Binder mutations against an acetyltransferase family protein

The target was an acetyltransferase family protein from Eubacteriales, possibly a single domain of it.

Target sequence: MIKSLLENEYLIQTVTNDNHSEIKQLYDLCSDYHIMASGRIATDENVDDIFKYNEKKTIEDSLTLGIYNNDEILVGIVDIFKNYPDVGTWMIGLLLISPNERNKKLGRAVHDEIERYAVSQGANVLRIGVLKENTNGRRFWDSLGYQYVKTIKMEIENKNHNVDILIKLIMEQ

Starting binder: MEFSEEEKEILNEIGRAIKKIALAILKNEFGGDPKKASKEELERIIELFRLYYALVGFDPDKEFKDFFRYNQ

The two are predicted to dock like this:
């Protein structure tokens, strides 16, 4: 999947573990988030984990997208798992935008394209988890029309979190 | 307190029916557009999704951490 965004200022395209080094560089720029989530900076294994497939997380239902600026620098990543936990629900398991990107519309533009594509593929629900301490992230998801469902407890690399589960209903006429 | 396989299958069927009702309400009463629903009307639809998630026999929260990464 290849798509231009924001009047050709950005390009969304599929990425794989062949893009490992540039994904790691993006993760390094997002160190504040990784410290919040896991208590340390991201590792190469954290990048590899995006592309670890198994019986439950299949390559066929996975969609991993990189966002590139006009200098061909990776400035964002999205990881999506289709039909999880159920048919018609697409889970966005990761959405990161480089803090060096100053365009506040980029995150919304990326999400709008994901929503458009998901609707075109028959999805009717988007589902995300956001760490309760991630107040900036929560404001972003709320602004997009996500609705709270429940809070779960989750351990991420020996650090315990409360995670708010949100959904957005995306059915069109 | 673990349900039998038959009981899990019945709960899954009930849950799927609840999800279908929630989506049908959105489609038939609001044209498939949640922005056409009031805050209270949307919350009623979301409550049906909460019930659906409580009834399905597969536990998405147990499996969720296998798919959870680092959201913004």
């Amino acid at each position: 999947m290849i798509k231009s965004l924001l009047e050709n200022e950005y390009l969304i395209q599929t990425v794989t573990n062949d893009n490992h080094s540039e994904i790691k560089q993006l993760y390094d720029l997002c160190s504040d988030y990784h410290i919040m989530a896991s208590g340390r900076i991201a590792t190469d294994e954290n990048v590899d984990d995006i592309f670890k497939y198994n019986e439950k997380k299949t390559i066929e239902d996975s969609l991993t997208l990189g966002i590139y600026n006009n200098d061909e620098i990776l400035v964002g990543i999205v990881d999506i798992f289709k039909n999880y936990p159920d048919v018609g629900t697409w889970m966005i398991g990761l959405l990161l935008i480089s803090p060096n990107e100053r365009n506040k519309k980029l995150g919304r533009a990326v999400h709008d394209e994901i929503e458009r594509y998901a609707v075109s593929q028959g999805a009717n629900v988007l589902r995300i988890g956001v760490l309760k301490e991630n107040t900036n992230g929560r404001r972003f998801w709320d602004s997009l029309g996500y609705q709270y469902v429940k809070t779960i407890k989750m351990e991420i690399e020996n650090k315990n979190h409360n995670v708010d589960i949100l959904i957005k209903l995306i059915m069109e006429q | 307190m673990e349900f039998s396989e038959e009981e899990k299958e019945i709960l899954n069927e009930i849950g799927r029916a609840i999800k279908k009702i929630a989506l049908a309400i959105l489609k038939n009463e609001f044209g498939g557009d949640p922005k056409k629903a009031s805050k209270e009307e949307l919350e009623r639809i979301i409550e049906l999704f909460r019930l659906y998630y409580a009834l399905v026999g597969f536990d998405p929260d147990k499996e969720f951490k296998d798919f959870f990464r680092y959201n913004q």

All structures and binding effects here are computational predictions, not experimental measurements.

The predicted consequence of D33N and P60V was stronger binding. In the binder's loop, D33 had no steady contact, whereas N33 packed on target M171. In helix 2, V60 packed on target P85 and hydrogen-bonded through its backbone to target Y84, neither of which proline had done. Either mutation could have been responsible, and both were kept.

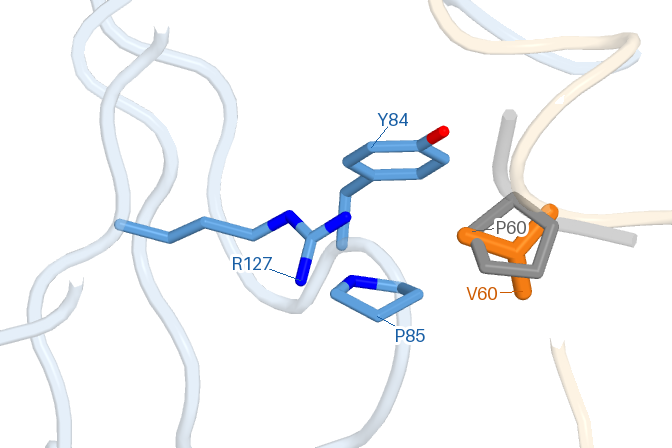
P60V beside target Y84, P85 and R127, with the old side chain gray, the new one orange and target residues blue. Each close-up shows one of several predicted models, with close polar atoms joined by dashes; the description keeps to bonds found in a majority of the models.

Following D66L, the target was predicted to be bound better than by the best design so far. This helix 2 aspartate had only grazed target N54 and K57, while leucine packed against target K56. Lysine has a long hydrocarbon stem, which probably offered leucine a nonpolar surface. D66L was carried forward.

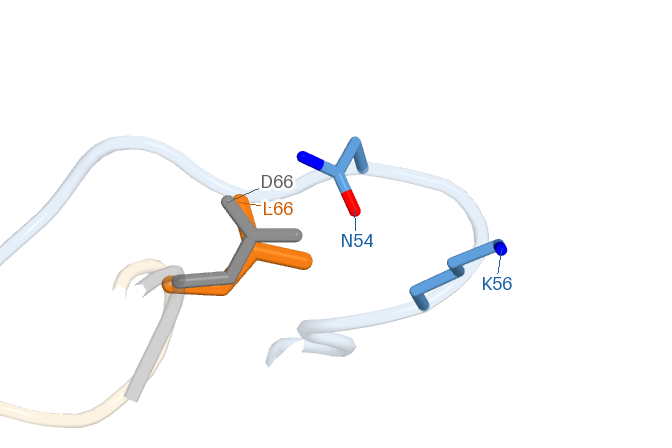
D66L with target N54 and K56.

Against the best design so far, E63V, F67E and N71I together likely lost heavily on binding and were dropped. In helix 2, V63 gave up a salt bridge to target K56, and E67 lost phenylalanine's packing on target K57, F81 and Y84. In the binder's tail, I71 lacked asparagine's hydrogen bonds to the target backbone. The pose also shifted, so no one loss could be blamed.

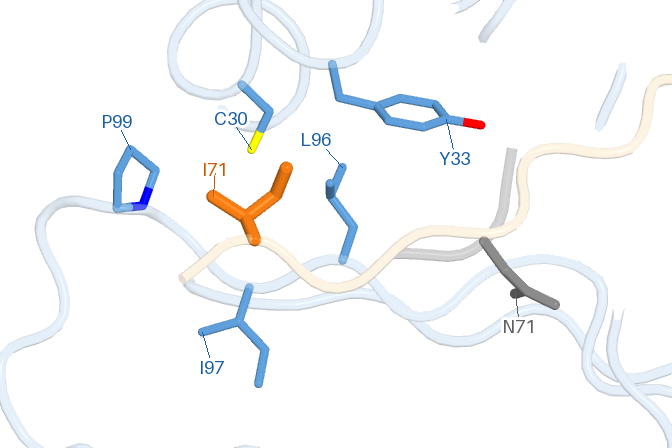
N71I near target Y33, L96 and I97, with the old binder laid onto the new pose.

The predicted affinity of the V56I, E63Y and R69K variant came out ahead of the best design so far, and all three were kept. Binder position 56, in helix 2, had no steady contact either way. Binder Y63 still packed on target K56, so glutamate's salt bridge there appeared dispensable. In the tail, K69 formed a salt bridge with target D49, whose backbone arginine had hydrogen-bonded. That charge pairing may have helped, though it was not tested alone.

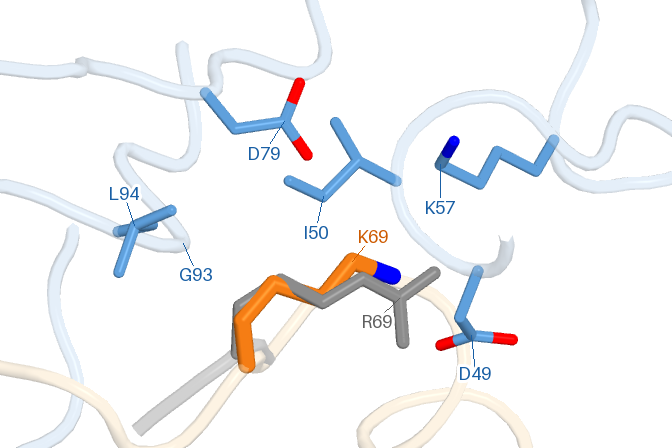
R69K with target D49, K57, G93 and L94.

I45L with F49Y weakened predicted binding and was not kept. Both helix 2 positions retained their partners: target L169 for residue 45, and target V125, I167 and L169 for residue 49. The contacts did not explain the loss, although a tyrosine hydroxyl may suit such a nonpolar patch poorly.

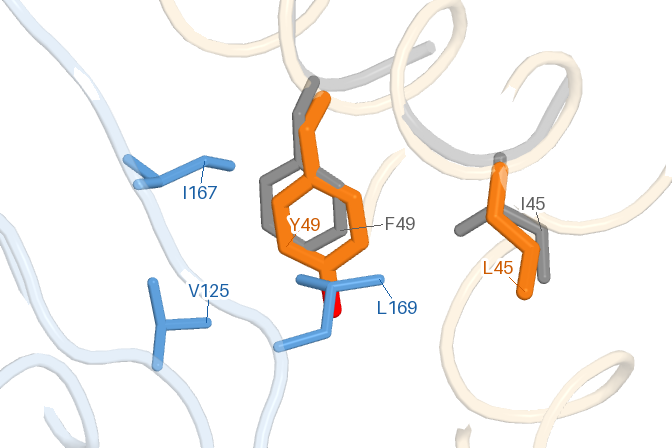
F49Y and I45L against target V125, I167 and L169.

With I45T alone, the target was expected to be bound far worse than by the best design so far, so isoleucine stayed. Threonine still touched target L169, but it is smaller and polar, and probably made a poorer partner for leucine. Elsewhere, binder Y52 and D61 lost their packing on target D86 and I152, respectively.

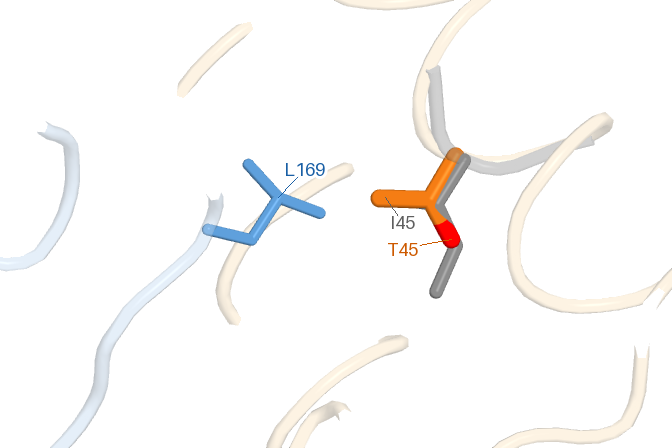
I45T beside target L169.

Y53Q with N71S likely lost by a wide margin on binding and was set aside. In helix 2, Q53 gained a hydrogen bond to target R127 but lost tyrosine's packing on target P85 and I167. In the tail, S71 exchanged packing on target H34 and L94 for hydrogen bonds to target G129 and N134. The new polar contacts apparently did not make up for the lost packing.

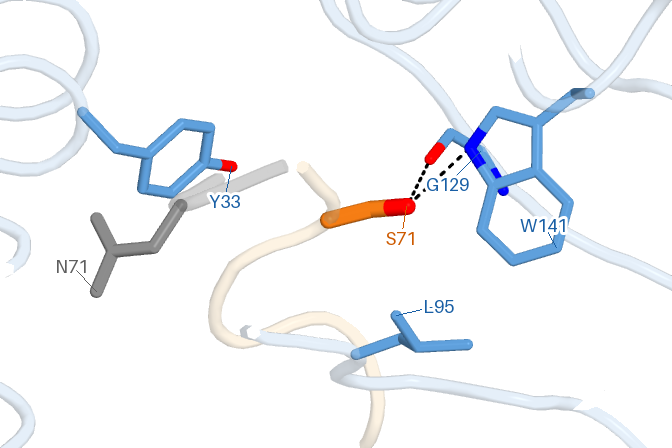
N71S near target Y33, L95, G129 and W141, with the old binder laid onto the new pose.

The computed affinity of the D61T variant fell far behind the best design so far, and aspartate was retained. In helix 2, D61 had packed on target I152 and formed a salt bridge with target K150. Neutral threonine kept only the packing, and the pose shifted, suggesting that the charge pair helped position the binder.

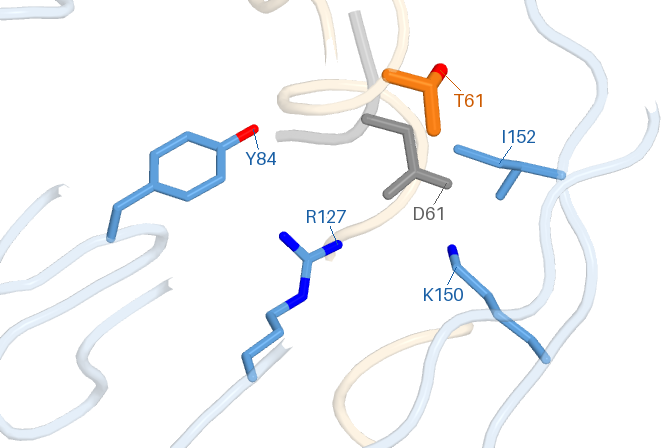
D61T with target K150, I152, Y84 and R127.

The predicted consequence of K27M, F68V and Q72M was much weaker binding, and none was kept. In helix 1, M27 gained packing on target M171, and in the tail M72 moved from target L94 to G129. Binder F68, also in the tail, had spanned target M91, G129, L131, M154 and V163, while valine reached only target M91 and G93. Losing that broad hydrophobic coverage was a plausible cause.

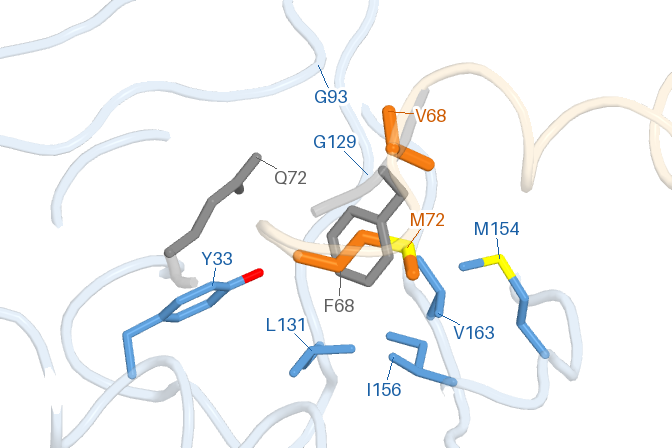
Q72M and F68V near target Y33, G93, G129 and M154, with the old binder laid onto the new pose.

Following K19Q, P34M and Y52R, modelled binding was far worse than for the best design so far, and the variant was dropped. In helix 1, Q19 lost lysine's salt bridge to target D86 and hydrogen bond to target V87. The binder's loop residue M34 kept target L169 but lost I170. In helix 2, R52 replaced tyrosine's hydrogen bond and packing on target D86 with a salt bridge, which did not rescue the combination.

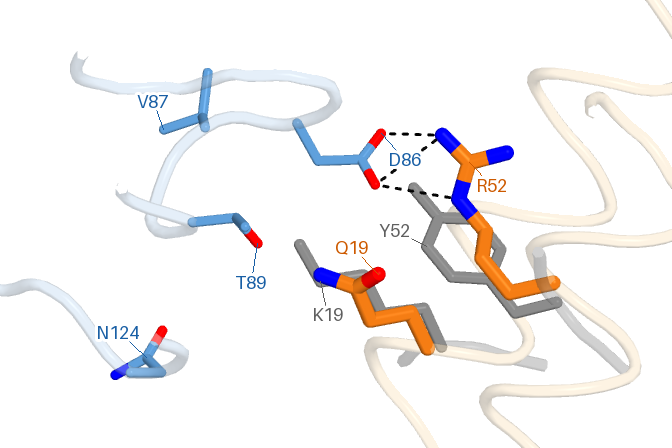
K19Q and Y52R around target D86, V87 and T89.

Against the best design so far, E43V, I45M and F64W, all in helix 2, likely lost badly on binding and were discarded. Binder E43 had only brushed target Q147, valine made no steady contact, and M45 still met target L169. Binder W64 reached target R127 but lost phenylalanine's contacts with target Y84 and V163. The larger ring may have fitted poorly, though position 45 had already proved sensitive.

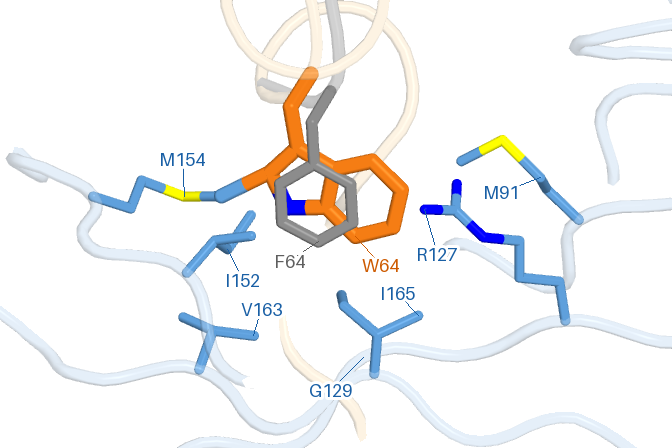
F64W among target M91, R127, I152, M154, V163 and I165.

The predicted affinity of the F67M and F68Y variant came out far behind, so both phenylalanines stayed. Neither new residue held a steady contact, leaving the binder without its packing around target F81 and Y84 and around target M91 and M154. Even chemically modest changes seemed to unseat this pair where helix 2 meets the tail.

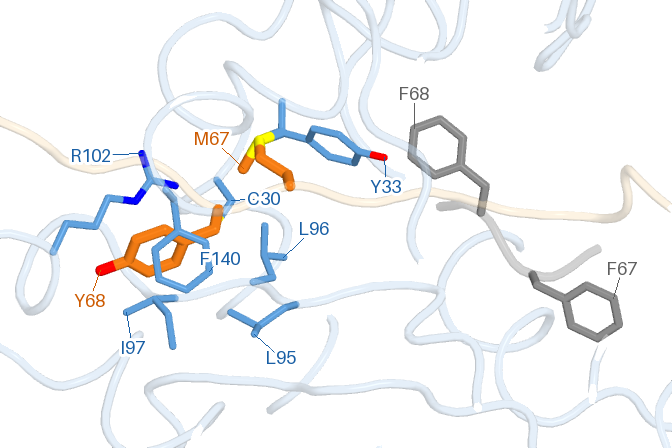
F68Y and F67M near target Y33, L95, L96 and F140, with the old binder laid onto the new pose.

F67I by itself greatly weakened predicted binding and was rejected. Isoleucine packed on target L94 instead of target K56, K57, F81 and Y84, and the pose shifted. Hydrophobicity alone was therefore not enough, and the flat ring probably matched these aromatic neighbors and lysine stems better.

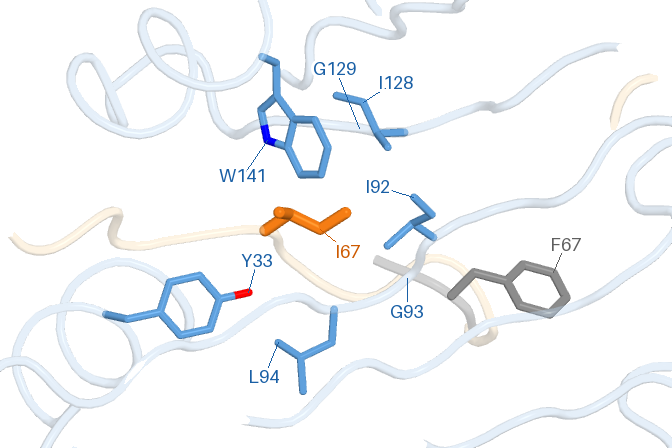
F67I near target Y33, G93 and L94, with the old binder laid onto the new pose.

After L23Y, E43Y and F49R, the target was expected to be bound far worse, and none was adopted. Binder L23, in helix 1, had packed on target N124, E43 had been peripheral, and F49 had covered target V125, I167 and L169. Placing a charge on that nonpolar patch was probably costly, but no reliable pose emerged to show the new contacts.

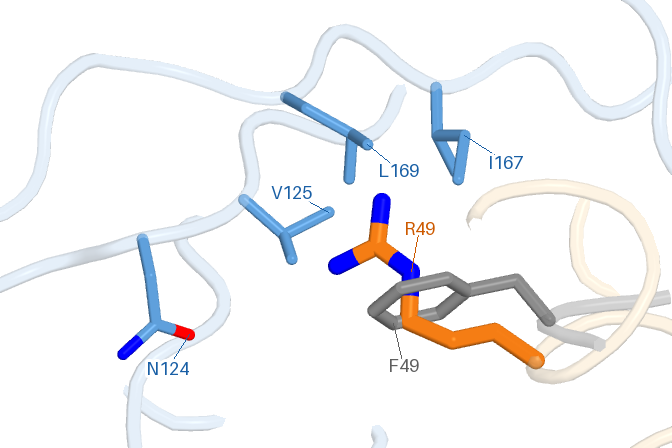
F49R near target V125, I167 and L169, with the variant laid onto the earlier design's pose.

S4T, I14L and L66D together likely lost on binding to the best design so far and were not kept. Binder positions 4, near the N terminus, and 14, in helix 1, had no steady contact before or after. Restoring aspartate at binder position 66 removed the packing on target K56, consistent with the earlier gain from leucine.

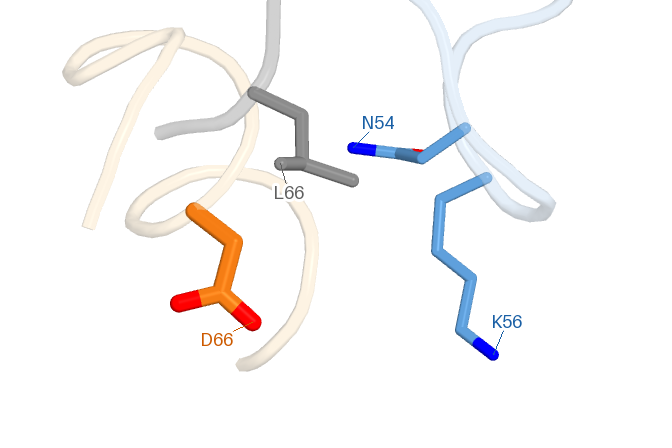
L66D with target N54 and K56.

The computed affinity of the L23H and I45A variant came out far behind, and it was dropped. Histidine put a polar ring where leucine had met target N124, and alanine removed most of the side chain that had met target L169. The pose was too uncertain to say which mattered.

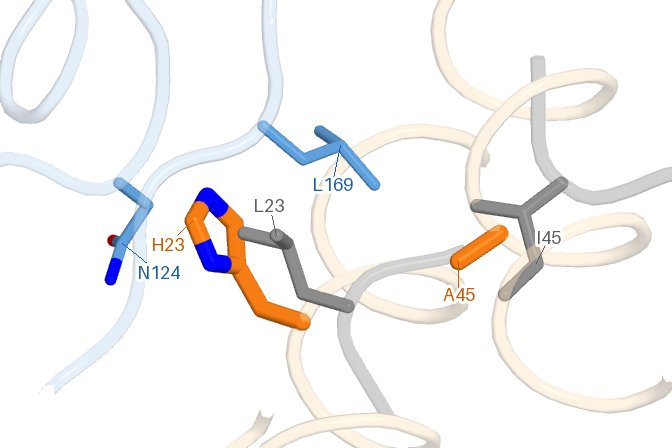
L23H and I45A with target N124 and L169.

The predicted consequence of P34A and F68M was much weaker binding, and neither was retained. In the binder's loop, A34 only grazed target L169 and lost I170, while neighboring G32 and N33 lost their contacts with target E172 and M171. Binder M68 kept target G129, L131 and V163 but missed M91 and M154. Both changes reduced packing, so both may have contributed.

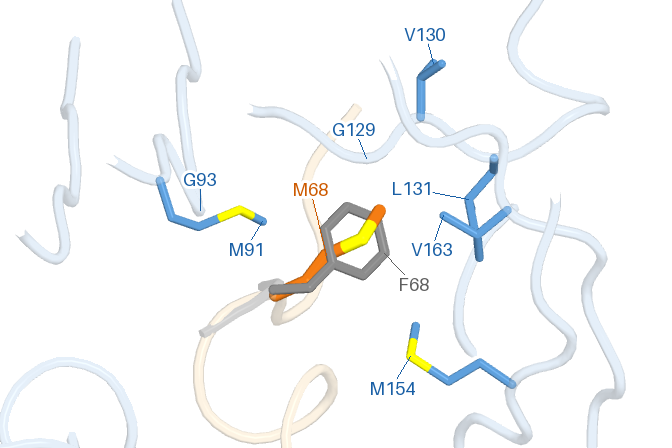
F68M among target M91, G129, L131, M154 and V163.

The best design overall carried D33N, V56I, P60V, E63Y, D66L and R69K. It was predicted to bind far better than the starting binder, with a confidently modelled interface.

Final binder: MEFSEEEKEILNEIGRAIKKIALAILKNEFGGNPKKASKEELERIIELFRLYYALIGFDVDKYFKLFFKYNQ

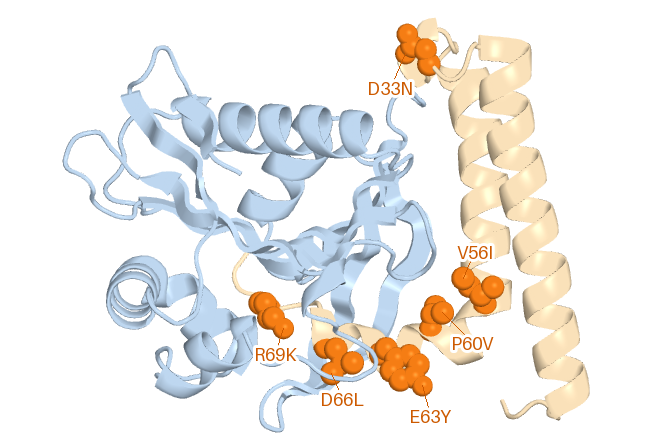
The final complex, with the target pale blue, the binder pale orange and side chains that differ from the start as orange spheres.

For this target, the predictions favored close nonpolar packing supported by well-placed charges. The clearest preferences, from single mutations, were for binder I45 against target L169, F67 against target F81 and Y84, L66 against target K56, and an acidic D61 beside target K150. Combined mutations also pointed to phenylalanines at binder positions 64 and 68 over target M91 and M154, F49 and Y53 around target I167, and P34 against target L169 and I170. The favored design also paired binder K19 with target D86 and binder K69 with target D49, and placed binder V60 on target P85. The predictions argued against shrinking or adding polarity to the nonpolar anchors, neutralizing binder D61, or assuming that any hydrophobic side chain could replace a well-fitted ring.